The target was a bacterial LuxR family transcriptional regulator.

Target sequence: MVRLASERRRWLFLLEERVEAPDWRRLRDGGLTPREAEVLGWLAQGKTNAEIGTILGARPRTVGKHVERILAKLGVETRTAAAVRALERLPV

Starting nanobody, numbered sequentially along the chain: QVQLVESGGGLVQAGGSLRLSCAASGITGIPQSMAWYRQDPGKQRALVARINLRGRTKYDDSVKGRFTISRDNAKNTVHLQMNSLKPEDTAVYYCNARMPFFGTEYWGQGTQVTVSS

Predicted starting complex, target first:
Amino acid sequence: MVRLASERRRWLFLLEERVEAPDWRRLRDGGLTPREAEVLGWLAQGKTNAEIGTILGARPRTVGKHVERILAKLGVETRTAAAVRALERLPV
Amino acid sequence: QVQLVESGGGLVQAGGSLRLSCAASGITGIPQSMAWYRQDPGKQRALVARINLRGRTKYDDSVKGRFTISRDNAKNTVHLQMNSLKPEDTAVYYCNARMPFFGTEYWGQGTQVTVSS
């Protein structure tokens, strides 16, 4: 069953495999707001600000402001460094 | 547009070997995991082997010791070396990539593996 937080009439929940969708909420553990955690999760997949804006219903400039805040809160200088920090939260 | 393309399937005699490959294009990040699944007629897809971004693997018990999964994160490719093939390994094999967070998942179109006795 293909799942994303998105489609089909279906329910979107749990399976035997790891359910990683709710795990983006763990990204809040550095003082990120819920929206910042969402943005960080998508940027960790390699999405651009425009793509993230389309996903979240926000303008790319607004996504860019979230990215700036994320970098400051994580204490990193680059999107790549932020992505690395997010990926470190995935189970080994 | 994300596209996973499998190659390396085909017909082989029992005891033989095949190497399946899957290239992911259109993905700019690194998948959290890549995997091979198989599908038998009338059944749901079943995991054969999975490898995460740190190299940790999981195998179905029926293929342990015979199959080896590996990935190249720089090229976003995954391989399945299939040794000591048996007729019961005959199936359509699908490549899978799972992205970090949000449940984002991509599938290939599948490649037929047929093992004759």
């Amino acid at each position: 069953m293909v799942r994303l937080a998105s489609e089909r009439r279906r329910w979107l929940f749990l399976l035997e495999e790891r359910v990683e969708a709710p795990d983006w909420r763990r990204l809040r553990d550095g003082g990120l707001t819920p929206r910042e955690a969402e943005v960080l999760g998508w940027l960790a997949q390699g999405k651009t600000n425009a793509e993230i804006g389309t996903i979240l219903g926000a303008r790319p400039r607004t996504v860019g402001k979230h990215v700036e805040r994320i970098l400051a809160k994580l204490g990193v200088e680059t999107r790549t460094a932020a992505a690395v920090r997010a990926l470190e939260r995935l189970p080994v | 547009q994300v596209q996973l393309v499998e190659s390396g399937g085909g017909l082989v005699q029992a005891g033989g070997s095949l190497r399946l490959s899957c290239a992911a294009s259109g993905i700019t990040g690194i998948p959290q995991s890549m995997a091979w699944y198989r599908q038998d007629p009338g059944k749901q897809r079943a995991l054969v082997a999975r490898i995460n971004l740190r190299g940790r693997t999981k195998y179905d018990d029926s293929v342990k010791g015979r199959f080896t999964i590996s990935r190249d994160n720089a090229k976003n490719t995954v391989h399945l070396q299939m040794n000591s093939l048996k007729p019961e390994d005959t199936a359509v094999y699908y490549c899978n990539a799972r992205m970090p967070f949000f449940g984002t998942e991509y599938w290939g179109q599948g490649t037929q593996v047929t093992v004759s006795s």

All structures and binding changes were predicted computationally, and none was measured.

The first step mutated the binder from T to G at position 28, T to I at position 57 and T to Q at position 104. Computed binding went up, making this variant the incumbent. In CDR3, Q104 kept the hydrogen bond to target Q45 and added packing on target W42, plausibly through its longer reach. In CDR1, G28 gave up a hydrogen bond to target G46, while position 57 in CDR2 still made no steady contact. The pose shifted, and the backbone of binder F101 bonded to target W24 instead of Q45. No single mutation could be credited.

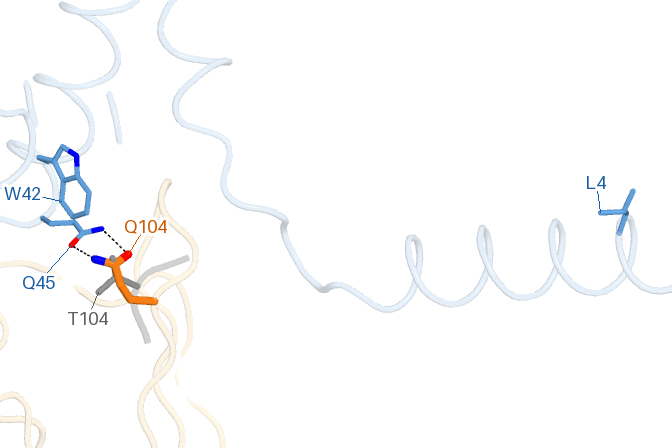
T to Q at position 104 near target W42 and Q45, with the old side chain gray, the new one orange and target residues blue. In every panel, a dashed line is a polar contact in that particular model; the text follows the consensus of the predictions, so the two can differ.

The second step combined R to Y at position 54, P to M at position 100, F to H at position 102 and G to E at position 103. It came out far behind in the prediction, with no reliable pose. Binder P100 had packed against target Q45, L87 and L90, and binder F102 against target W24, E38, G41 and W42. Losing proline's rigidity and a nonpolar ring may have unsettled CDR3.

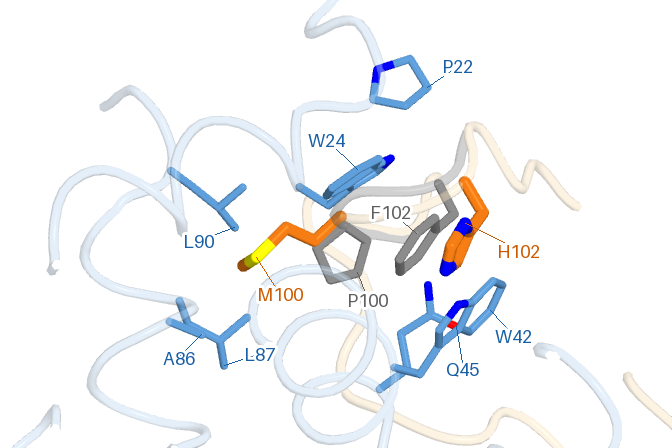
P to M at position 100 and F to H at position 102, with target W24, W42 and L87.

Next came I to N at position 30 and F to Y at position 102. Computed binding went down sharply. Binder I30 had made no steady contact, and tyrosine only adds a hydroxyl to F102's ring. The variant could not be placed confidently, and the old contacts did not explain the drop.

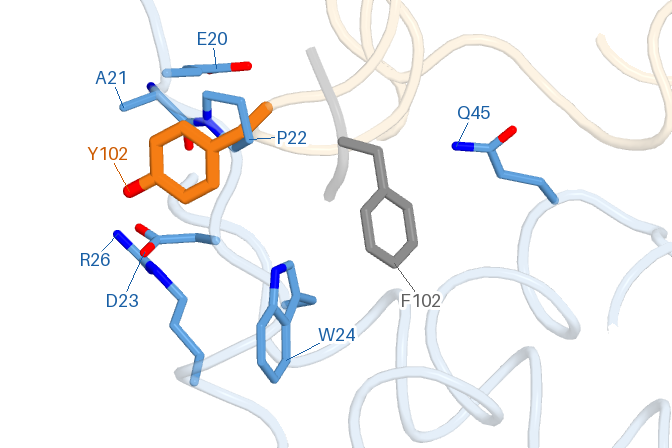
F to Y at position 102, with target W24 and Q45.

With G to L at position 28, Q to L at position 32 and Q to K at position 104, the fourth variant fell far behind in the prediction. Its pose was uncertain. Binder Q32 had rested on target L90, and binder Q104 had engaged target W42 and Q45, where a charged lysine may have substituted poorly for an amide.

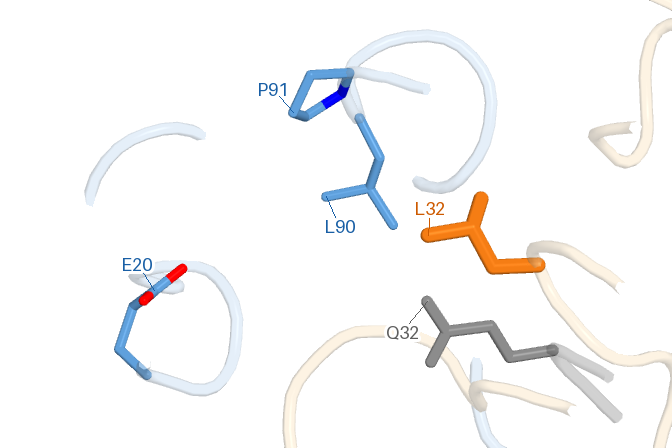
Q to L at position 32, with target L90 and P91.

The fifth step joined I to N at position 30, L to I at position 53, R to L at position 54 and F to Y at position 102. Computed binding went up, and all four were carried forward. Binder Y102 kept aromatic packing on target W24, G41 and W42, adding hydrogen bonds to W42 and the E38 backbone, as a hydroxyl-bearing ring can. Binder N30 formed a backbone hydrogen bond with target Q45, while binder I53 and L54 packed on target L87 and E88, respectively. Only the two CDR2 mutations separated this variant from the third, so together they reversed that outcome, perhaps by changing how the binder sat.

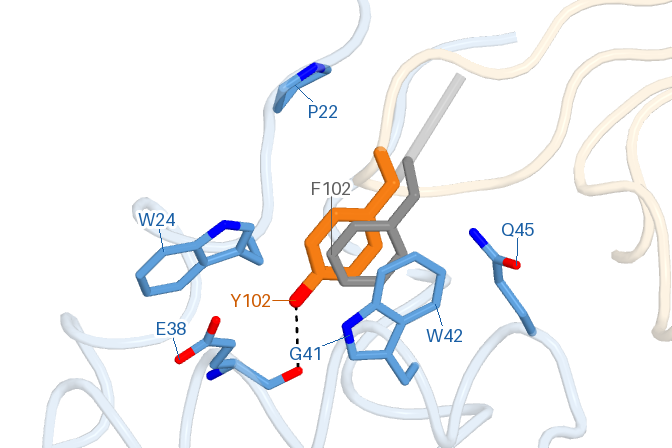
F to Y at position 102, with target W24, E38 and W42.

The sixth step introduced G to F at position 28, L to F at position 54, F to I at position 101 and Y to H at position 102. Computed binding dropped steeply, and no dependable pose emerged. Binder F101 had occupied a largely nonpolar patch including target W24, L27, A44, A86 and L90, which branched isoleucine may fill less well.

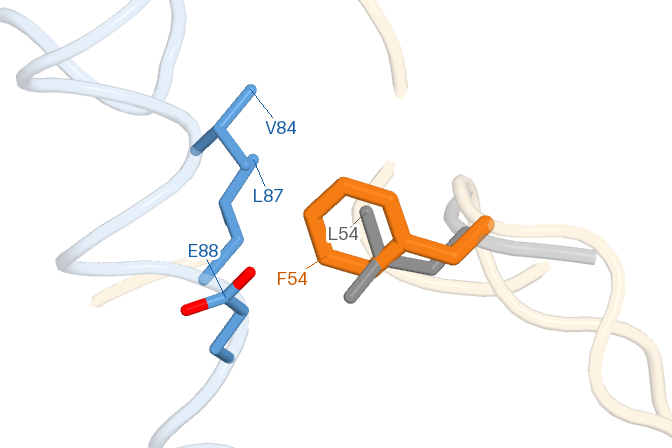
L to F at position 54, with target L87 and E88.

G to L at position 29, R to I at position 56, M to T at position 99 and F to H at position 101 followed, and came out far behind in the prediction. The new contacts were uncertain. Binder R56 and M99 had packed on target V92 and Q45, respectively, and histidine was possibly too polar for F101's patch.

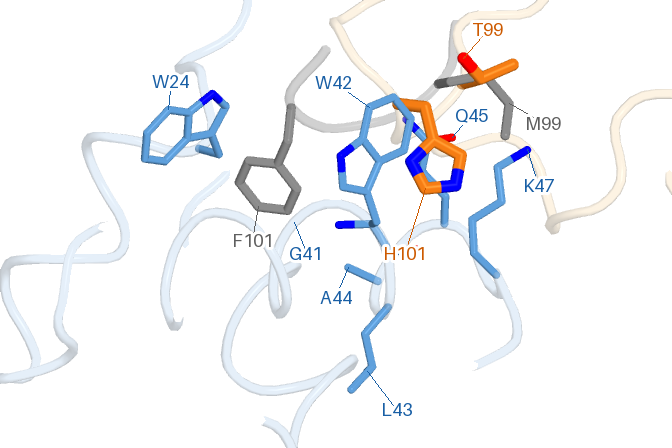
F to H at position 101 and M to T at position 99, with target W24 and Q45.

The eighth step paired R to D at position 50 with F to Y at position 101. Computed binding went far down, leaving no trustworthy pose. Short, acidic aspartate may have lost binder R50's packing on target V92, or the added hydroxyl may have been costly to bury.

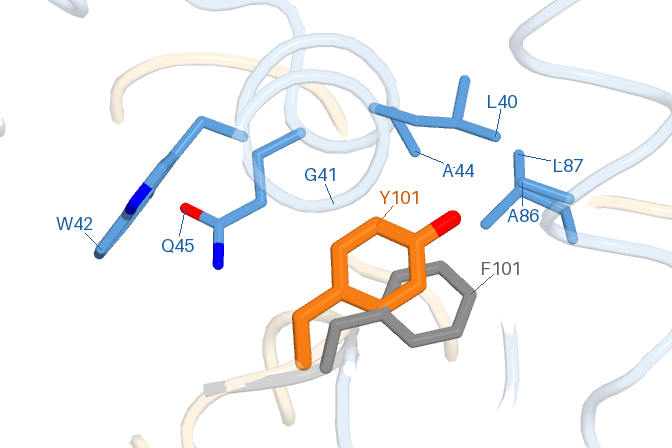
F to Y at position 101, with target A44 and A86.

The ninth variant carried N to S at position 30, I to V at position 53, P to A at position 100 and Y to L at position 102. It trailed the incumbent by a wide margin in the prediction. Its placement was unresolved, but all four side chains shrank, which may have loosened packing around target W42, Q45 and L87.

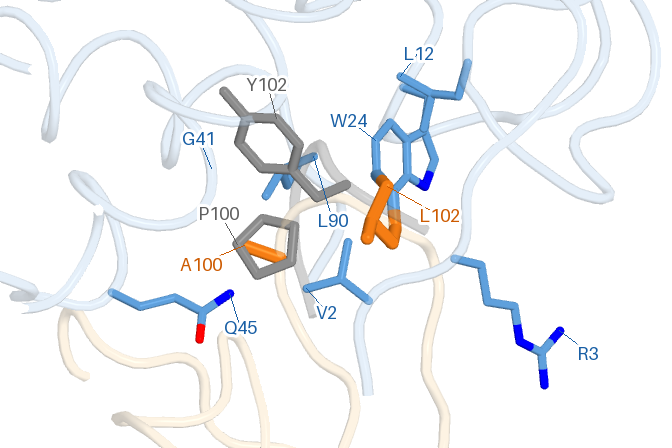
Y to L at position 102 and P to A at position 100, with target W24 and Q45.

After G to A at position 28, P to R at position 100, Y to H at position 102 and E to W at position 105, computed binding fell heavily. No pose was convincing. Tryptophan could not preserve binder E105's salt bridge with target R18, and a long, charged arginine may have fitted poorly in proline's place.

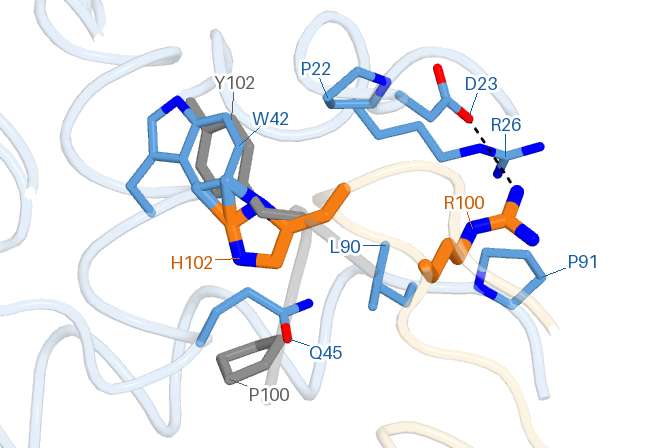
Y to H at position 102 and P to R at position 100, with target W42, Q45 and L90.

The eleventh step paired Q to S at position 32 with L to K at position 54. It came out ahead in the prediction and became the incumbent. Binder L54 had packed only on target E88, whereas K54 also reached target L90 and V92 and hydrogen-bonded to the E88 and L90 backbones. Lysine's amine plausibly suited the exposed carbonyls at this helix end. Binder S32 lost the hydrogen bond to target P91 and only grazed L90. The pose shifted, and binder G29 took over N30's backbone bond with target Q45. The two mutations' contributions could not be separated.

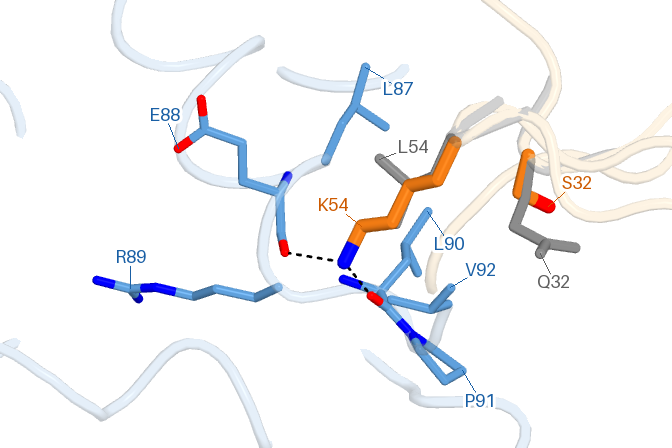
L to K at position 54 and Q to S at position 32, with target E88, L90 and V92.

The twelfth step made G to L at position 28, M to Q at position 99, F to V at position 101 and Y to F at position 102. Computed binding went down sharply, with the pose in doubt. Valine probably covered less of F101's patch, and phenylalanine lacked the hydroxyl for bonding to target E38 and W42.

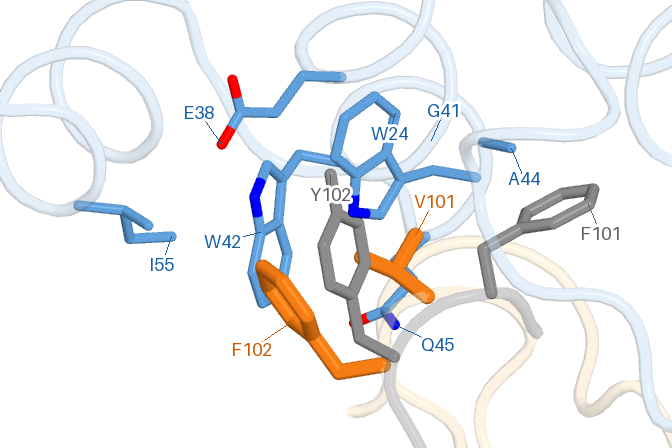
F to V at position 101 and Y to F at position 102, with target W24, E38 and W42.

Together, S to K at position 32, N to L at position 52, F to W at position 101 and Y to L at position 102 landed far behind in the prediction. No clear pose was found. Binder S32 and N52 had scarcely met the target, so suspicion fell on CDR3, where tryptophan may have been too bulky and leucine offered no ring.

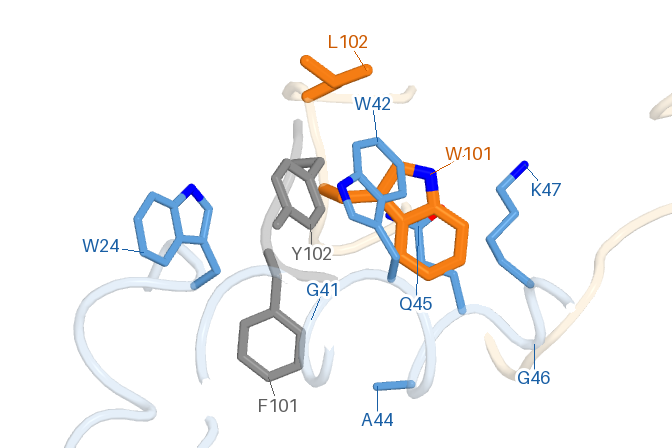
F to W at position 101 and Y to L at position 102, with target W24, W42 and A44.

The fourteenth step, G to K at position 29 with Y to E at position 102, sent computed binding far down. The binder could not be positioned reliably. Glutamate may have been repelled by target E38, and losing glycine may have strained the backbone that bonded to target Q45.

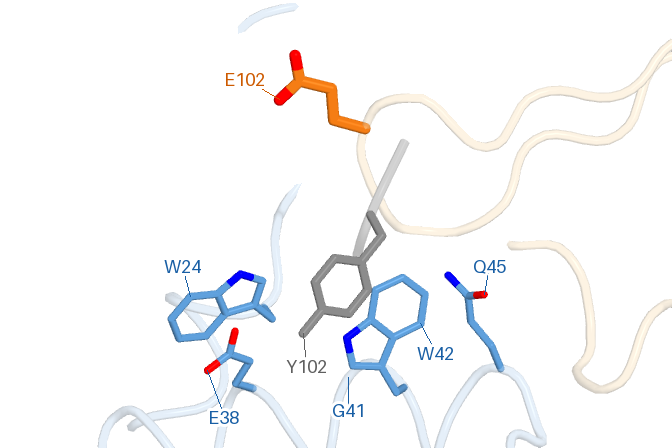
Y to E at position 102, with target E38 and W42.

The fifteenth variant combined G to S at position 28, I to F at position 53, Y to F at position 102 and Q to E at position 104. It came out far behind in the prediction. Binder F102 still packed but lost the hydrogen bonds to target E38 and W42, and binder K54 stopped packing on target L90. Binder S28 and E104 kept their predecessors' contacts, and F53 gained packing on target L87. The lost bonds may have mattered, although earlier incumbents had managed with F102.

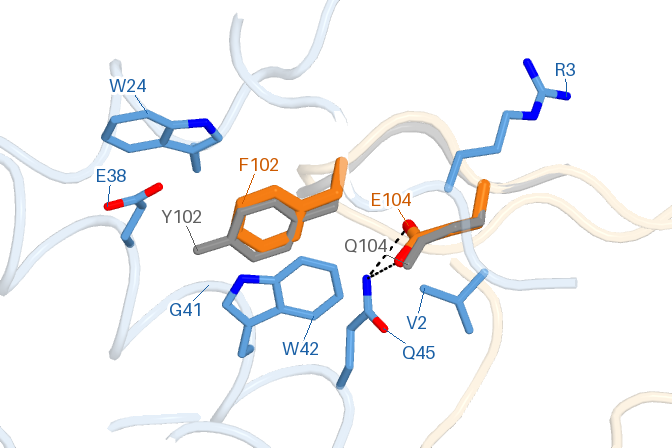
Y to F at position 102 and Q to E at position 104, with target E38, W42 and Q45.

With N to T at position 52, Y to F at position 102 and Q to E at position 104, computed binding again fell steeply, this time without a credible pose. The mutations shared with the previous step suggested that the missing hydroxyl, the new negative charge beside target W42, or both were unfavorable.

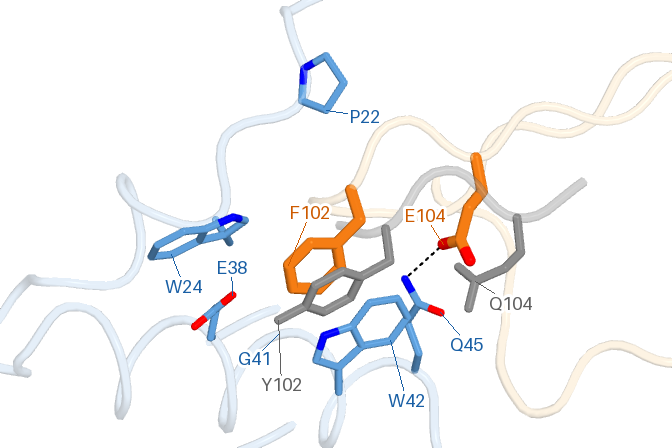
Y to F at position 102 and Q to E at position 104, with target W24, W42 and Q45.

The seventeenth step, I to V at position 27 with Y to R at position 102, fell far behind in the prediction. Its contacts could not be assigned. Binder I27 had only brushed target Q45, so losing the ring against target W24 and W42 was the likelier cause.

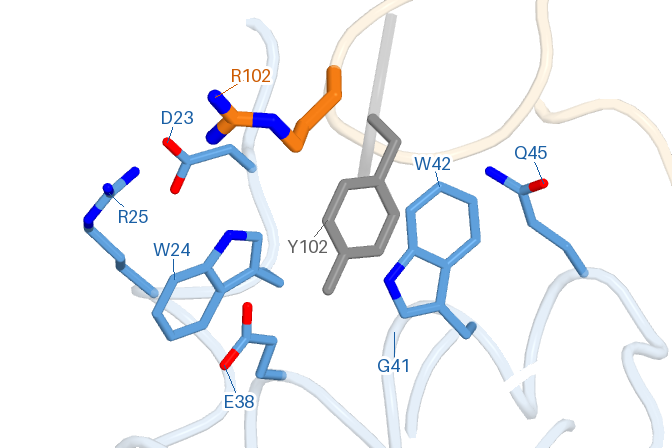
Y to R at position 102, with target W24, E38 and W42.

The best design came from the eleventh step and was far ahead of the start in the prediction, with a moderately confident interface. Its new residues were G28, N30, S32, I53, K54, I57, Y102 and Q104.

Final sequence: QVQLVESGGGLVQAGGSLRLSCAASGIGGNPSSMAWYRQDPGKQRALVARINIKGRIKYDDSVKGRFTISRDNAKNTVHLQMNSLKPEDTAVYYCNARMPFYGQEYWGQGTQVTVSS

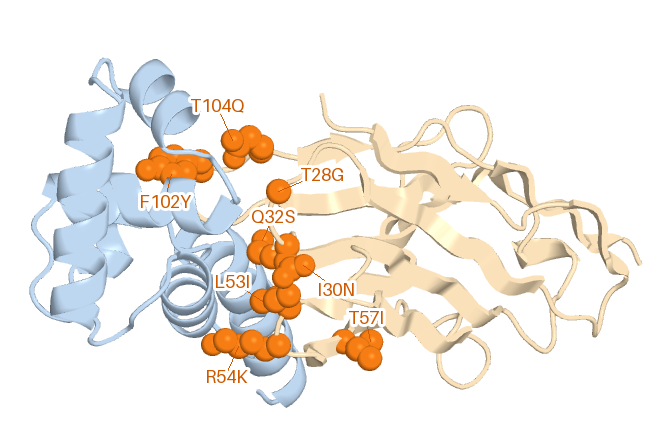
The final complex, with the target pale blue, the binder pale orange and side chains that differ from the start as orange spheres.

Overall, the predictions favored an interface carried by the binder's CDR3: rigid P100 against target Q45, L87 and L90, nonpolar F101 in the patch around target W24 and A86, hydrogen-bonding aromatic Y102 beside target E38 and W42, and the neutral amide of Q104 at target W42 and Q45. Support came from the long, positive K54 near the target's C-terminus and a CDR1 backbone bond to target Q45. Y102 came out ahead only alongside CDR2 mutations. The predictions disfavored variants that replaced binder P100 or F101, put H, L, E or R at position 102, returned Y102 to F, or charged position 104. Because every step combined mutations, these position-level preferences remained inferences.